The target is a DUF3572 domain-containing protein from Methylobacterium.

Target sequence: MKRKSQSFTRGKAPRGGIPGRAEAEALAGAVFGFVTGDPARLMRFMDHAGLSPASLREAAESPDLLVGLLDHVVSDEELLLACAEAIGEAPERITLAWRRLGPPEPESFGA

Starting minibinder sequence: SEEFADAVLDLMWALIRFEARRLGRDNEDEIDEFFEELHGRPLSVEELREIFREGYREFLGPSAPPKSDEELDALADAYIEAARQYLAAQ

Predicted structure:
């Protein structure tokens, strides 16, 4: 599959850009606040991730918690859109934060 | 029961701990100590509401939008119900 040859700034189409790690962490914190602030959302996340209330407390020091949270949100379009509206961010920036903080996915170019 | 109260405390902790981080507060150790000291106690629903109000106001209050006692009790009650539902599904 050929990559797009026109590379760059034509029309300045992208909005928000790719968040740096610190910005991605701040976005993940806002997403977590959105989820934990609604008990029904929190229970759904815990069920998705296989967490108990006790293990949620233990996982708080683990970067895996934030990655699992972002995965939960980006995997559910309705939840992603609601989260984006609630925290005042474009949904694409939440997806980019997930990519920034998560484990590498299989390479999409040249693979 | 202690199991029920501990589950409620853990859910309340999650809200307060991560909202404090979002708000840029540097008080995570204090939040953790507050909730750790309460684990293992046979706390009533009324005591859990009081704990939530105290924790919310102490650790978030200066930086968070103010909430009335009624608003905080409603939120605490929602976490209490979430813990009930979690334990019932076990």
């Amino acid at each position: 599959m050929k990559r797009k040859s026109q590379s760059f700034t034509r029309g300045k189409a992208p909005r928000g850009g790719i968040p740096g790690r610190a910005e991605a962490e701040a976005l993940a914190g806002a997403v977590f606040g959105f989820v934990t602030g609604d008990p029904a959302r929190l229970m759904r996340f815990m069920d998705h991730a296989g967490l108990s209330p006790a293990s949620l407390r233990e996982a708080a020091e683990s970067p895996d918690l934030l990655v699992g949270l972002l995965d939960h949100v980006v995997s559910d379009e309705e939840l992603l859109l609601a989260c984006a509206e609630a925290i005042g961010e474009a949904p694409e920036r939440i997806t980019l934060a997930w990519r920034r903080l998560g484990p590498p996915e299989p390479e999409s170019f040249g693979a | 029961s202690e199991e029920f109260a501990d589950a409620v405390l853990d859910l309340m902790w999650a809200l307060i701990r991560f909202e404090a981080r979002r708000l840029g507060r540097d008080n995570e150790d204090e939040i953790d100590e507050f909730f750790e000291e309460l684990h293992g106690r046979p706390l009533s629903v009324e005591e859990l509401r009081e704990i939530f109000r105290e924790g919310y106001r102490e650790f978030l209050g200066p930086s968070a939008p103010p909430k009335s006692d009624e608003e905080l009790d409603a939120l605490a009650d929602a976490y209490i119900e979430a813990a009930r539902q979690y334990l019932a599904a076990q």

All structures and binding effects here are model predictions, and experiments might show something different.

## Candidate 1: positions 78 and 86

In the starting binder's fourth helix, Ala78 touches the target's Pro39, and Tyr86 rests on target Met46, Ser52 and Pro53. What happens with Ala78 to Val and Tyr86 to Trp?

Predicted affinity rises sharply, and this candidate becomes the template for further mutations. Val78 adds contacts with target Gly37 and Asp38, while Trp86 adds target Met43. Both larger side chains probably bury more surface, though their contributions cannot be separated here.

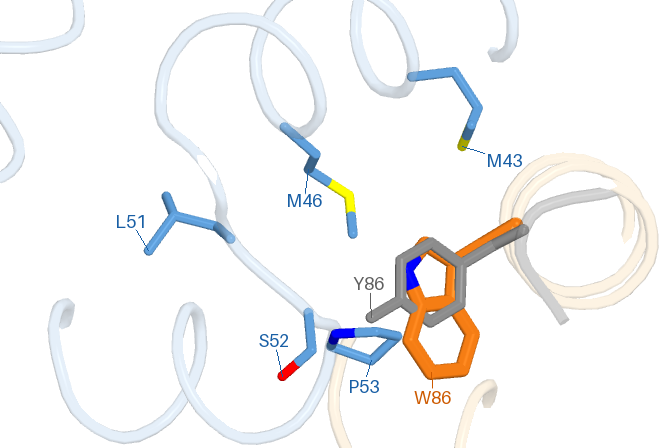
Tyr86 (gray) to Trp (orange), with the target's Met43, Met46, Ser52 and Pro53 in blue. These views use one predicted model apiece and draw its polar contacts as dashes; the discussion ignores those that don't recur across predictions.

## Candidate 2: positions 85 and 86

Binder Gln85 and Trp86 both touch target Met43, and Trp86 also covers target Met46, Ser52 and Pro53. How do Gln85 to Gly and Trp86 to Asn fare?

The candidate is predicted to bind worse than the template. Gly85 hardly reaches the target, and Asn86 keeps only target Pro53. Uncovering the nonpolar methionines is a likely cost, and glycine may also loosen the helix.

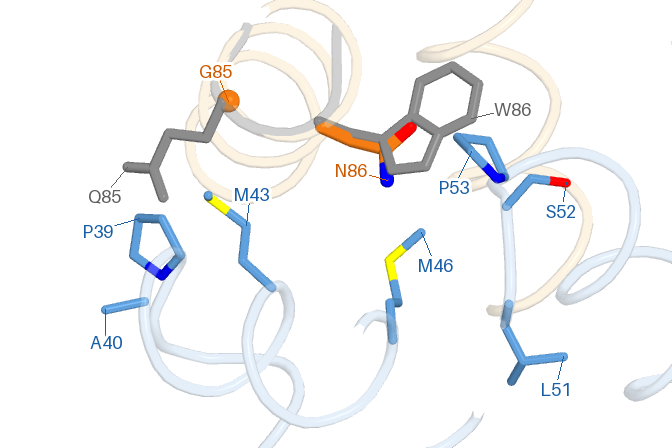
Gln85 to Gly and Trp86 to Asn, beside target Met43, Met46 and Pro53.

## Candidate 3: positions 18 and 86

Phe18, in the binder's first helix, lies against target Gly29, Phe32 and Leu66, while binder Trp86 spans target Met43, Met46, Ser52 and Pro53. What follows from Phe18 to Asn with Trp86 to Ile?

By the model, binding becomes far less likely. Asn18 retains only target Phe32, and Ile86 loses target Ser52. Removing two aromatic side chains probably thins the hydrophobic packing, although either mutation could dominate.

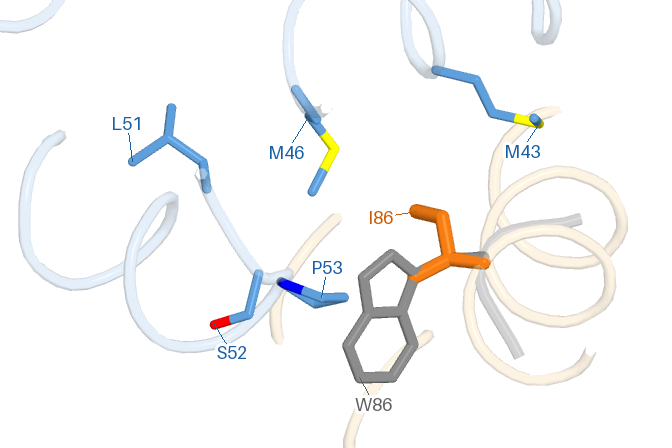
Trp86 to Ile, near target Met43, Met46, Ser52 and Pro53.

## Candidate 4: position 13

Trp13, in the binder's first helix, leans on target Arg57. What does Trp13 to Gln do?

Predicted affinity is about the same, so the template keeps tryptophan. Gln13 still meets target Arg57, which binder Asp10 now lies against too. This contact apparently does not require a large ring.

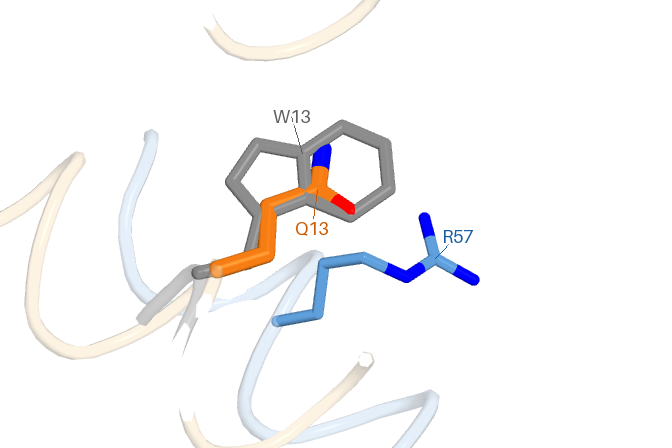
Trp13 to Gln, next to target Arg57.

## Candidate 5: position 18

How does the binder respond to Phe18 to Met, which replaces the ring touching target Gly29, Phe32 and Leu66?

It is predicted to bind about as well, and the template stands. Met18 contacts target Phe32, Ala60, Leu65 and Leu66, while binder Arg17 loses its salt bridge to target Glu61. A flexible nonpolar chain seems able to cover this patch in place of a ring.

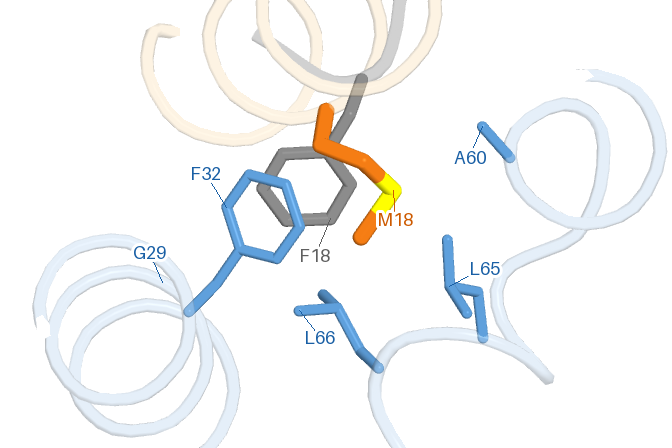
Phe18 to Met, among target Gly29, Phe32, Ala60, Leu65 and Leu66.

## Candidate 6: positions 7 and 82

The binder's Ala7, in helix one, touches target Pro53, and its Ala82, in helix four, touches target Pro39 and Leu42. What comes of Ala7 to Trp with Ala82 to Asp?

Predicted affinity falls steeply. The model cannot place this binder reliably, so there are no new contacts to interpret. Tryptophan may be too bulky here, or aspartate may bring a charge against nonpolar surface, or both.

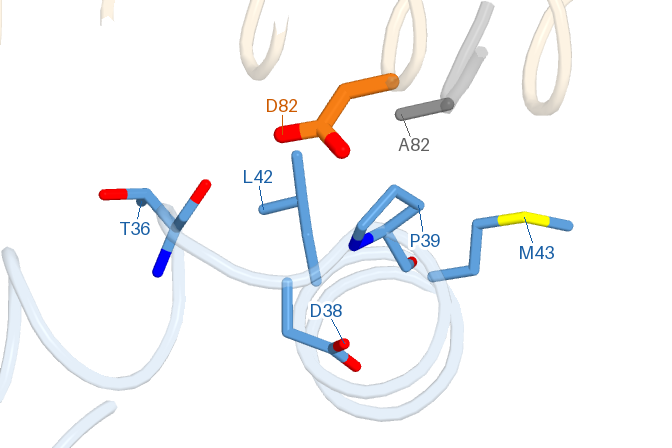
Ala82 to Asp, with target Pro39, Leu42 and Met43.

## Candidate 7: position 85

Binder Gln85 sits against target Met43. What is the effect of Gln85 to Ile?

There is little change in predicted binding, and Gln85 stays. Ile85 touches the same methionine, as binder Ala82 now does, while binder Tyr79 loses target Thr36. A more hydrophobic side chain seems to offer no net advantage here.

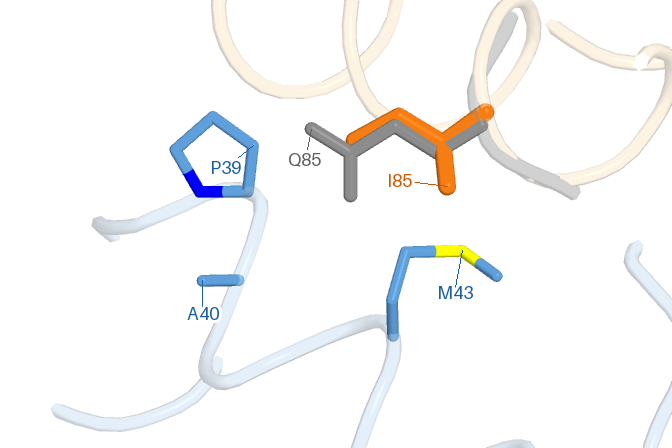
Gln85 to Ile, beside target Pro39, Ala40 and Met43.

## Candidate 8: position 15

Leu15, in the binder's first helix, contacts target Phe32. How does Leu15 to Val compare?

This candidate is predicted to bind better and becomes the template, carrying Val15 along with Val78 and Trp86. Val15 touches both Phe32 and Thr36 of the target, while binder Tyr79 draws away from target Thr36 and Leu42. The shorter, branched side chain may fit more snugly against this target helix.

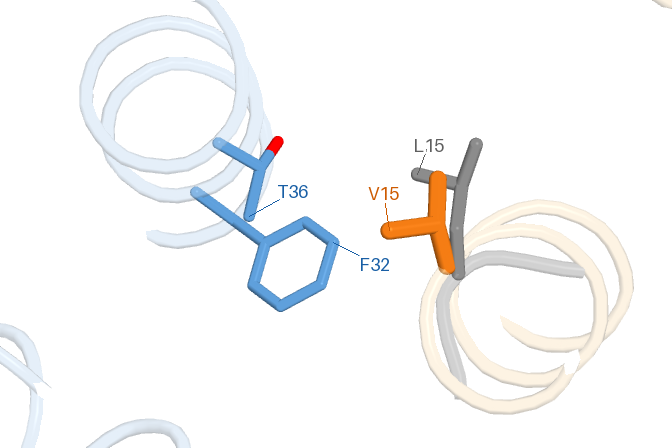
Leu15 to Val, facing target Phe32 and Thr36.

## Candidate 9: positions 17 and 19

In the binder's first helix, Arg17 forms a salt bridge with target Glu61, and Glu19 only grazes target Gly29 and Phe32. What about Arg17 to Lys with Glu19 to Asn?

The model finds binding about equally likely, and neither mutation is kept. Lys17 preserves the salt bridge, and Asn19 remains at the fringe of target Phe32. Retaining the charge pair while altering a marginal contact plausibly explains the result.

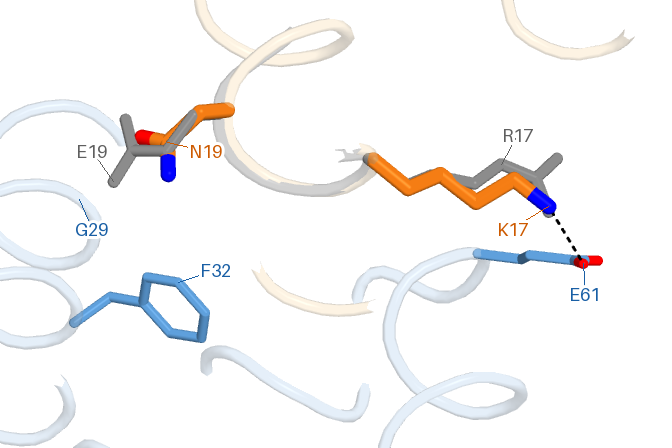
Arg17 to Lys and Glu19 to Asn, with target Gly29, Phe32 and Glu61.

## Candidate 10: positions 14 and 81

Binder Ala14, in helix one, nestles against target Leu56 and Arg57, and binder Glu81, in helix four, meets target Pro39. Where do Ala14 to Gly and Glu81 to Tyr lead?

Predicted affinity falls. Gly14 makes only glancing contact, Tyr81 still meets target Pro39, and binder Trp86 loses target Met46. Glycine may leave a gap and weaken the helix, but a cost from tyrosine cannot be excluded.

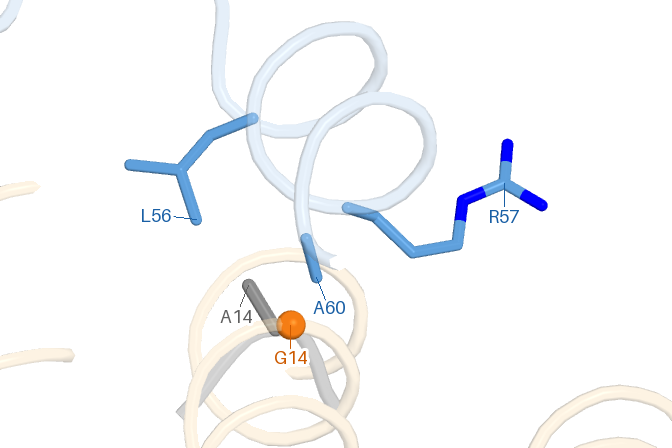
Ala14 to Gly, opposite target Leu56, Arg57 and Ala60.

## Candidate 11: positions 17 and 81

With binder Arg17 paired to target Glu61 and binder Glu81 touching target Pro39, what do Arg17 to Tyr and Glu81 to Leu bring?

Predicted affinity holds roughly steady, leaving the template unchanged. Tyr17 gives up the salt bridge but lies along target Ala60 and Glu61, and Leu81 keeps the proline contact. The new packing may compensate, or the salt bridge may contribute little.

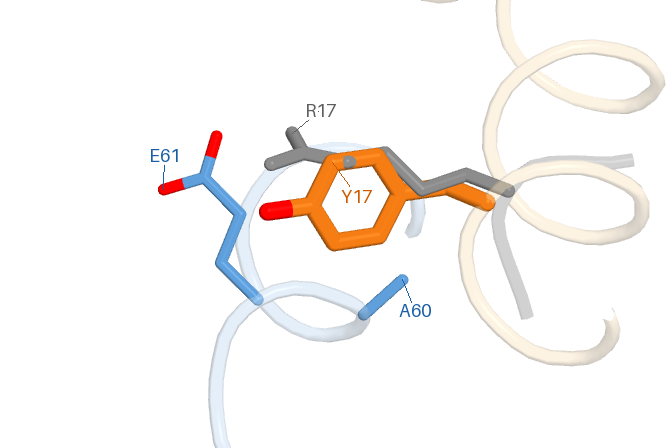
Arg17 to Tyr, alongside target Ala60 and Glu61.

## Candidate 12: positions 11 and 15

In the binder's first helix, Leu11 touches target Met46 and Pro53, and Val15 touches target Phe32 and Thr36. What results from Leu11 to Tyr with Val15 to Leu?

The candidate is predicted to bind far worse. Tyr11 additionally reaches target Leu42 and Leu56, but binder Trp86 loses target Met46, and Leu15 misses target Thr36. Leucine undoes the earlier predicted gain at position 15, and tyrosine may crowd a nonpolar site or bury its hydroxyl there.

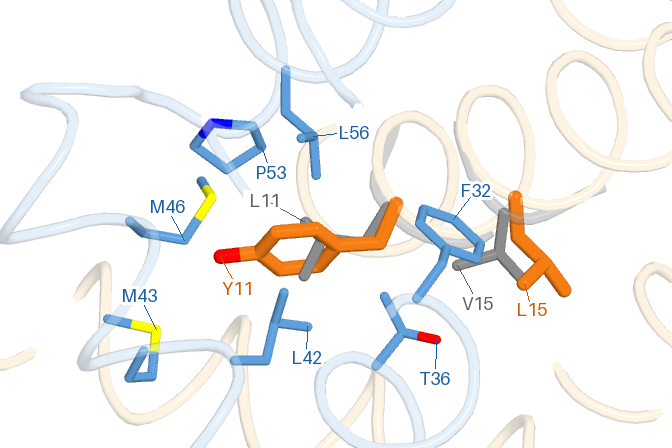
Leu11 to Tyr and Val15 to Leu, amid target Phe32, Thr36, Leu42, Met46, Pro53 and Leu56.

## Candidate 13: position 17

What does Arg17 to Lys do on its own, at the binder's salt bridge with target Glu61?

Binding is about as likely as before, by the model, and arginine stays. Lys17 maintains the bridge, though binder Phe18 slips off target Leu65. Either positive side chain appears to serve, in agreement with candidate 9.

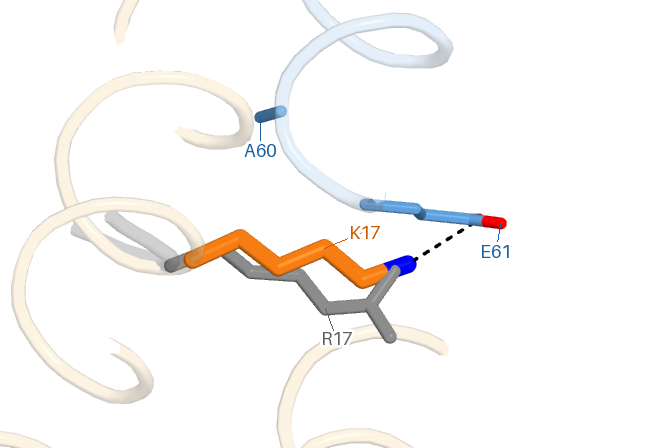
Arg17 to Lys, near target Ala60 and Glu61.

## Candidate 14: position 86

Binder Trp86 lies across target Met43, Met46, Ser52 and Pro53. How does Trp86 to Val turn out?

A large drop in predicted affinity follows. Val86 reaches only target Pro53. This single mutation shows the position's weight in the model: being nonpolar is apparently insufficient, and tryptophan's broad ring probably helps by extending to both methionines.

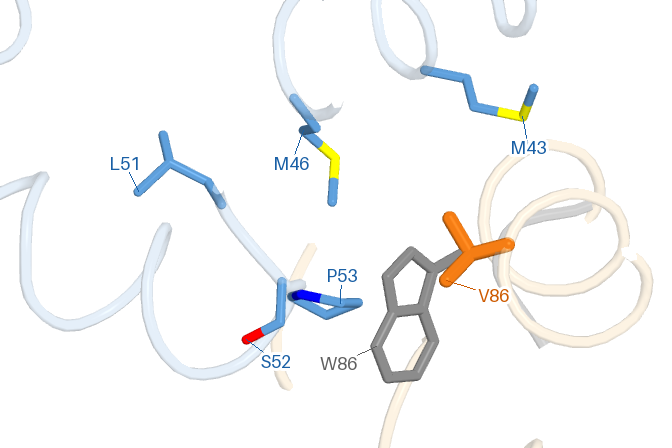
Trp86 to Val, with target Met43, Met46, Ser52 and Pro53.

## Candidate 15: position 78

Binder Val78 fits against target Gly37, Asp38 and Pro39, at a turn between helices. What happens with Val78 to Leu?

The model makes this candidate less likely to bind. Leu78 keeps target Gly37 and Pro39 but loses Asp38. Valine's compact shape, branching close to the backbone, may match the turn better than the longer leucine does.

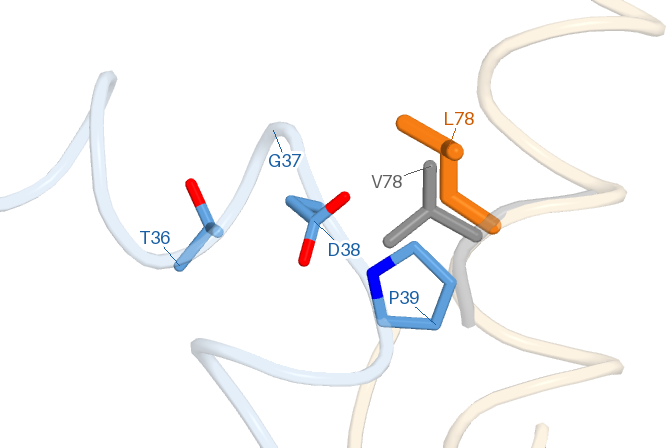
Val78 to Leu, beside target Gly37, Asp38 and Pro39.

## Candidate 16: positions 11 and 18

Binder Leu11 contacts target Met46 and Pro53, while binder Phe18 contacts target Gly29, Phe32, Leu65 and Leu66. How do Leu11 to Tyr and Phe18 to Tyr fare together?

Much worse binding is predicted. Tyr11 again extends to target Leu42 and Leu56 as binder Trp86 loses target Met46, and Tyr18 holds only target Phe32 and Leu66. The parallel with candidate 12 suggests crowding by Tyr11, although neither candidate isolates it, and the hydroxyl of Tyr18 may also suit its nonpolar surroundings poorly.

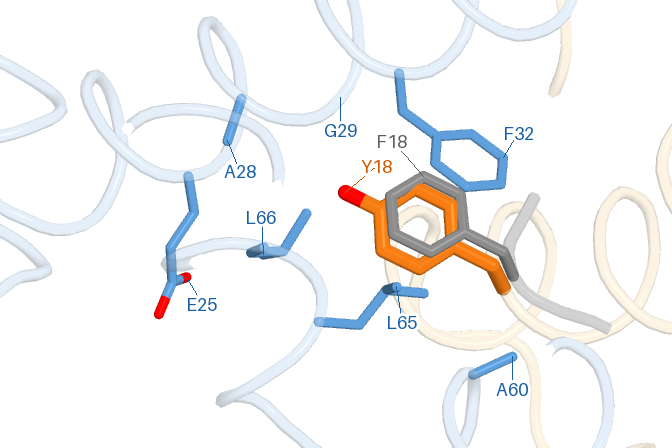
Phe18 to Tyr, among target Gly29, Phe32, Leu65 and Leu66.

## Candidate 17: position 79

Tyr79, in the binder's fourth helix, only brushes target Thr36 and Leu42. What is the effect of Tyr79 to Leu?

Predicted affinity scarcely moves, and the template retains tyrosine. Leu79 skims the same two residues, while binder Val15 loses target Thr36. Position 79 probably contributes little in this template, and that Thr36 contact may not fully explain valine's advantage.

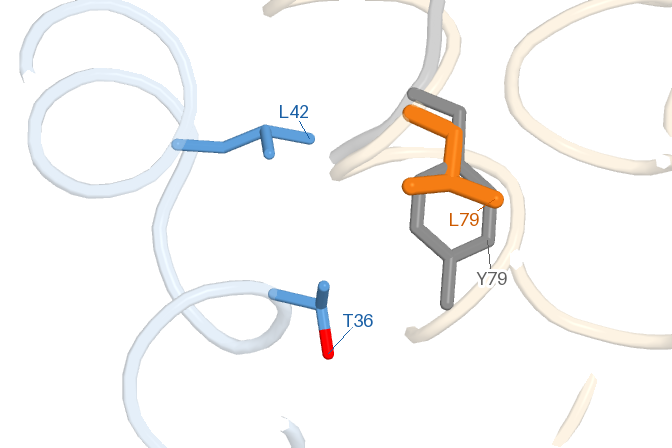
Tyr79 to Leu, near target Thr36 and Leu42.

## Candidate 18: position 15

Binder Val15 rests on target Phe32 and Thr36. What comes of Val15 to Asn?

The candidate is predicted to bind worse, so valine stays. Asn15 makes only faint contact with either residue. Although similar in size to valine, it carries a polar amide that is probably a poor partner for the target's phenyl ring.

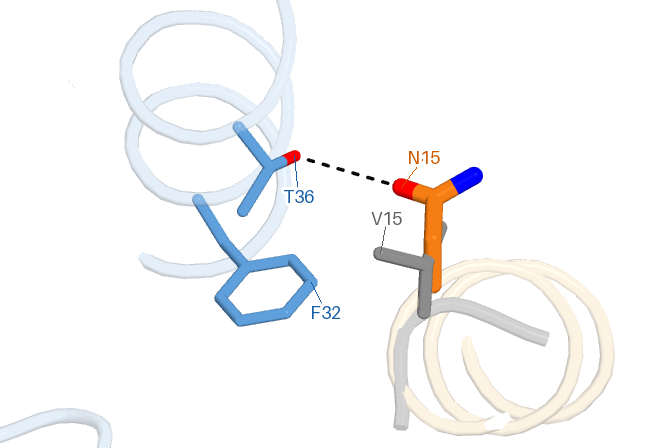
Val15 to Asn, facing target Phe32 and Thr36.

## The overall comparison

Which design ranks highest?

Candidate 8 does. It carries Leu15 to Val, Ala78 to Val and Tyr86 to Trp, has a confidently modelled interface, and is predicted to bind far better than the starting binder.

Its sequence: SEEFADAVLDLMWAVIRFEARRLGRDNEDEIDEFFEELHGRPLSVEELREIFREGYREFLGPSAPPKSDEELDALADVYIEAARQWLAAQ

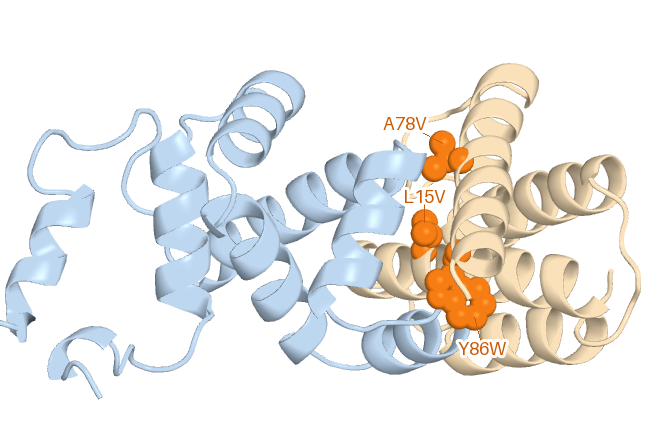
The whole final complex, with the target pale blue, the binder pale orange, and the binder's changed side chains Val15, Val78 and Trp86 as orange spheres.

## The target's preferences

What does this target want from a binder?

The predictions favor nonpolar side chains of well-matched size on the binder's first and fourth helices. The clearest preferences are tryptophan at 86, spanning target Met43, Met46, Ser52 and Pro53, and compact valines at 15, against target Phe32 and Thr36, and at 78, against the target's turn from Gly37 to Pro39. Binder position 18 accepts phenylalanine or methionine over target Phe32 and Leu66. Binder positions 13, 17, 19, 79, 81 and 85 appear more permissive, and the salt bridge from 17 seems replaceable.

The predictions disfavor valine at 86, leucine at 15 or 78, and asparagine at 15. With less certainty, because the evidence comes from paired mutations, they also favor keeping leucine at 11 and alanine at 7, 14 and 82, while avoiding polar groups at 18 and glycine within the contacting helices.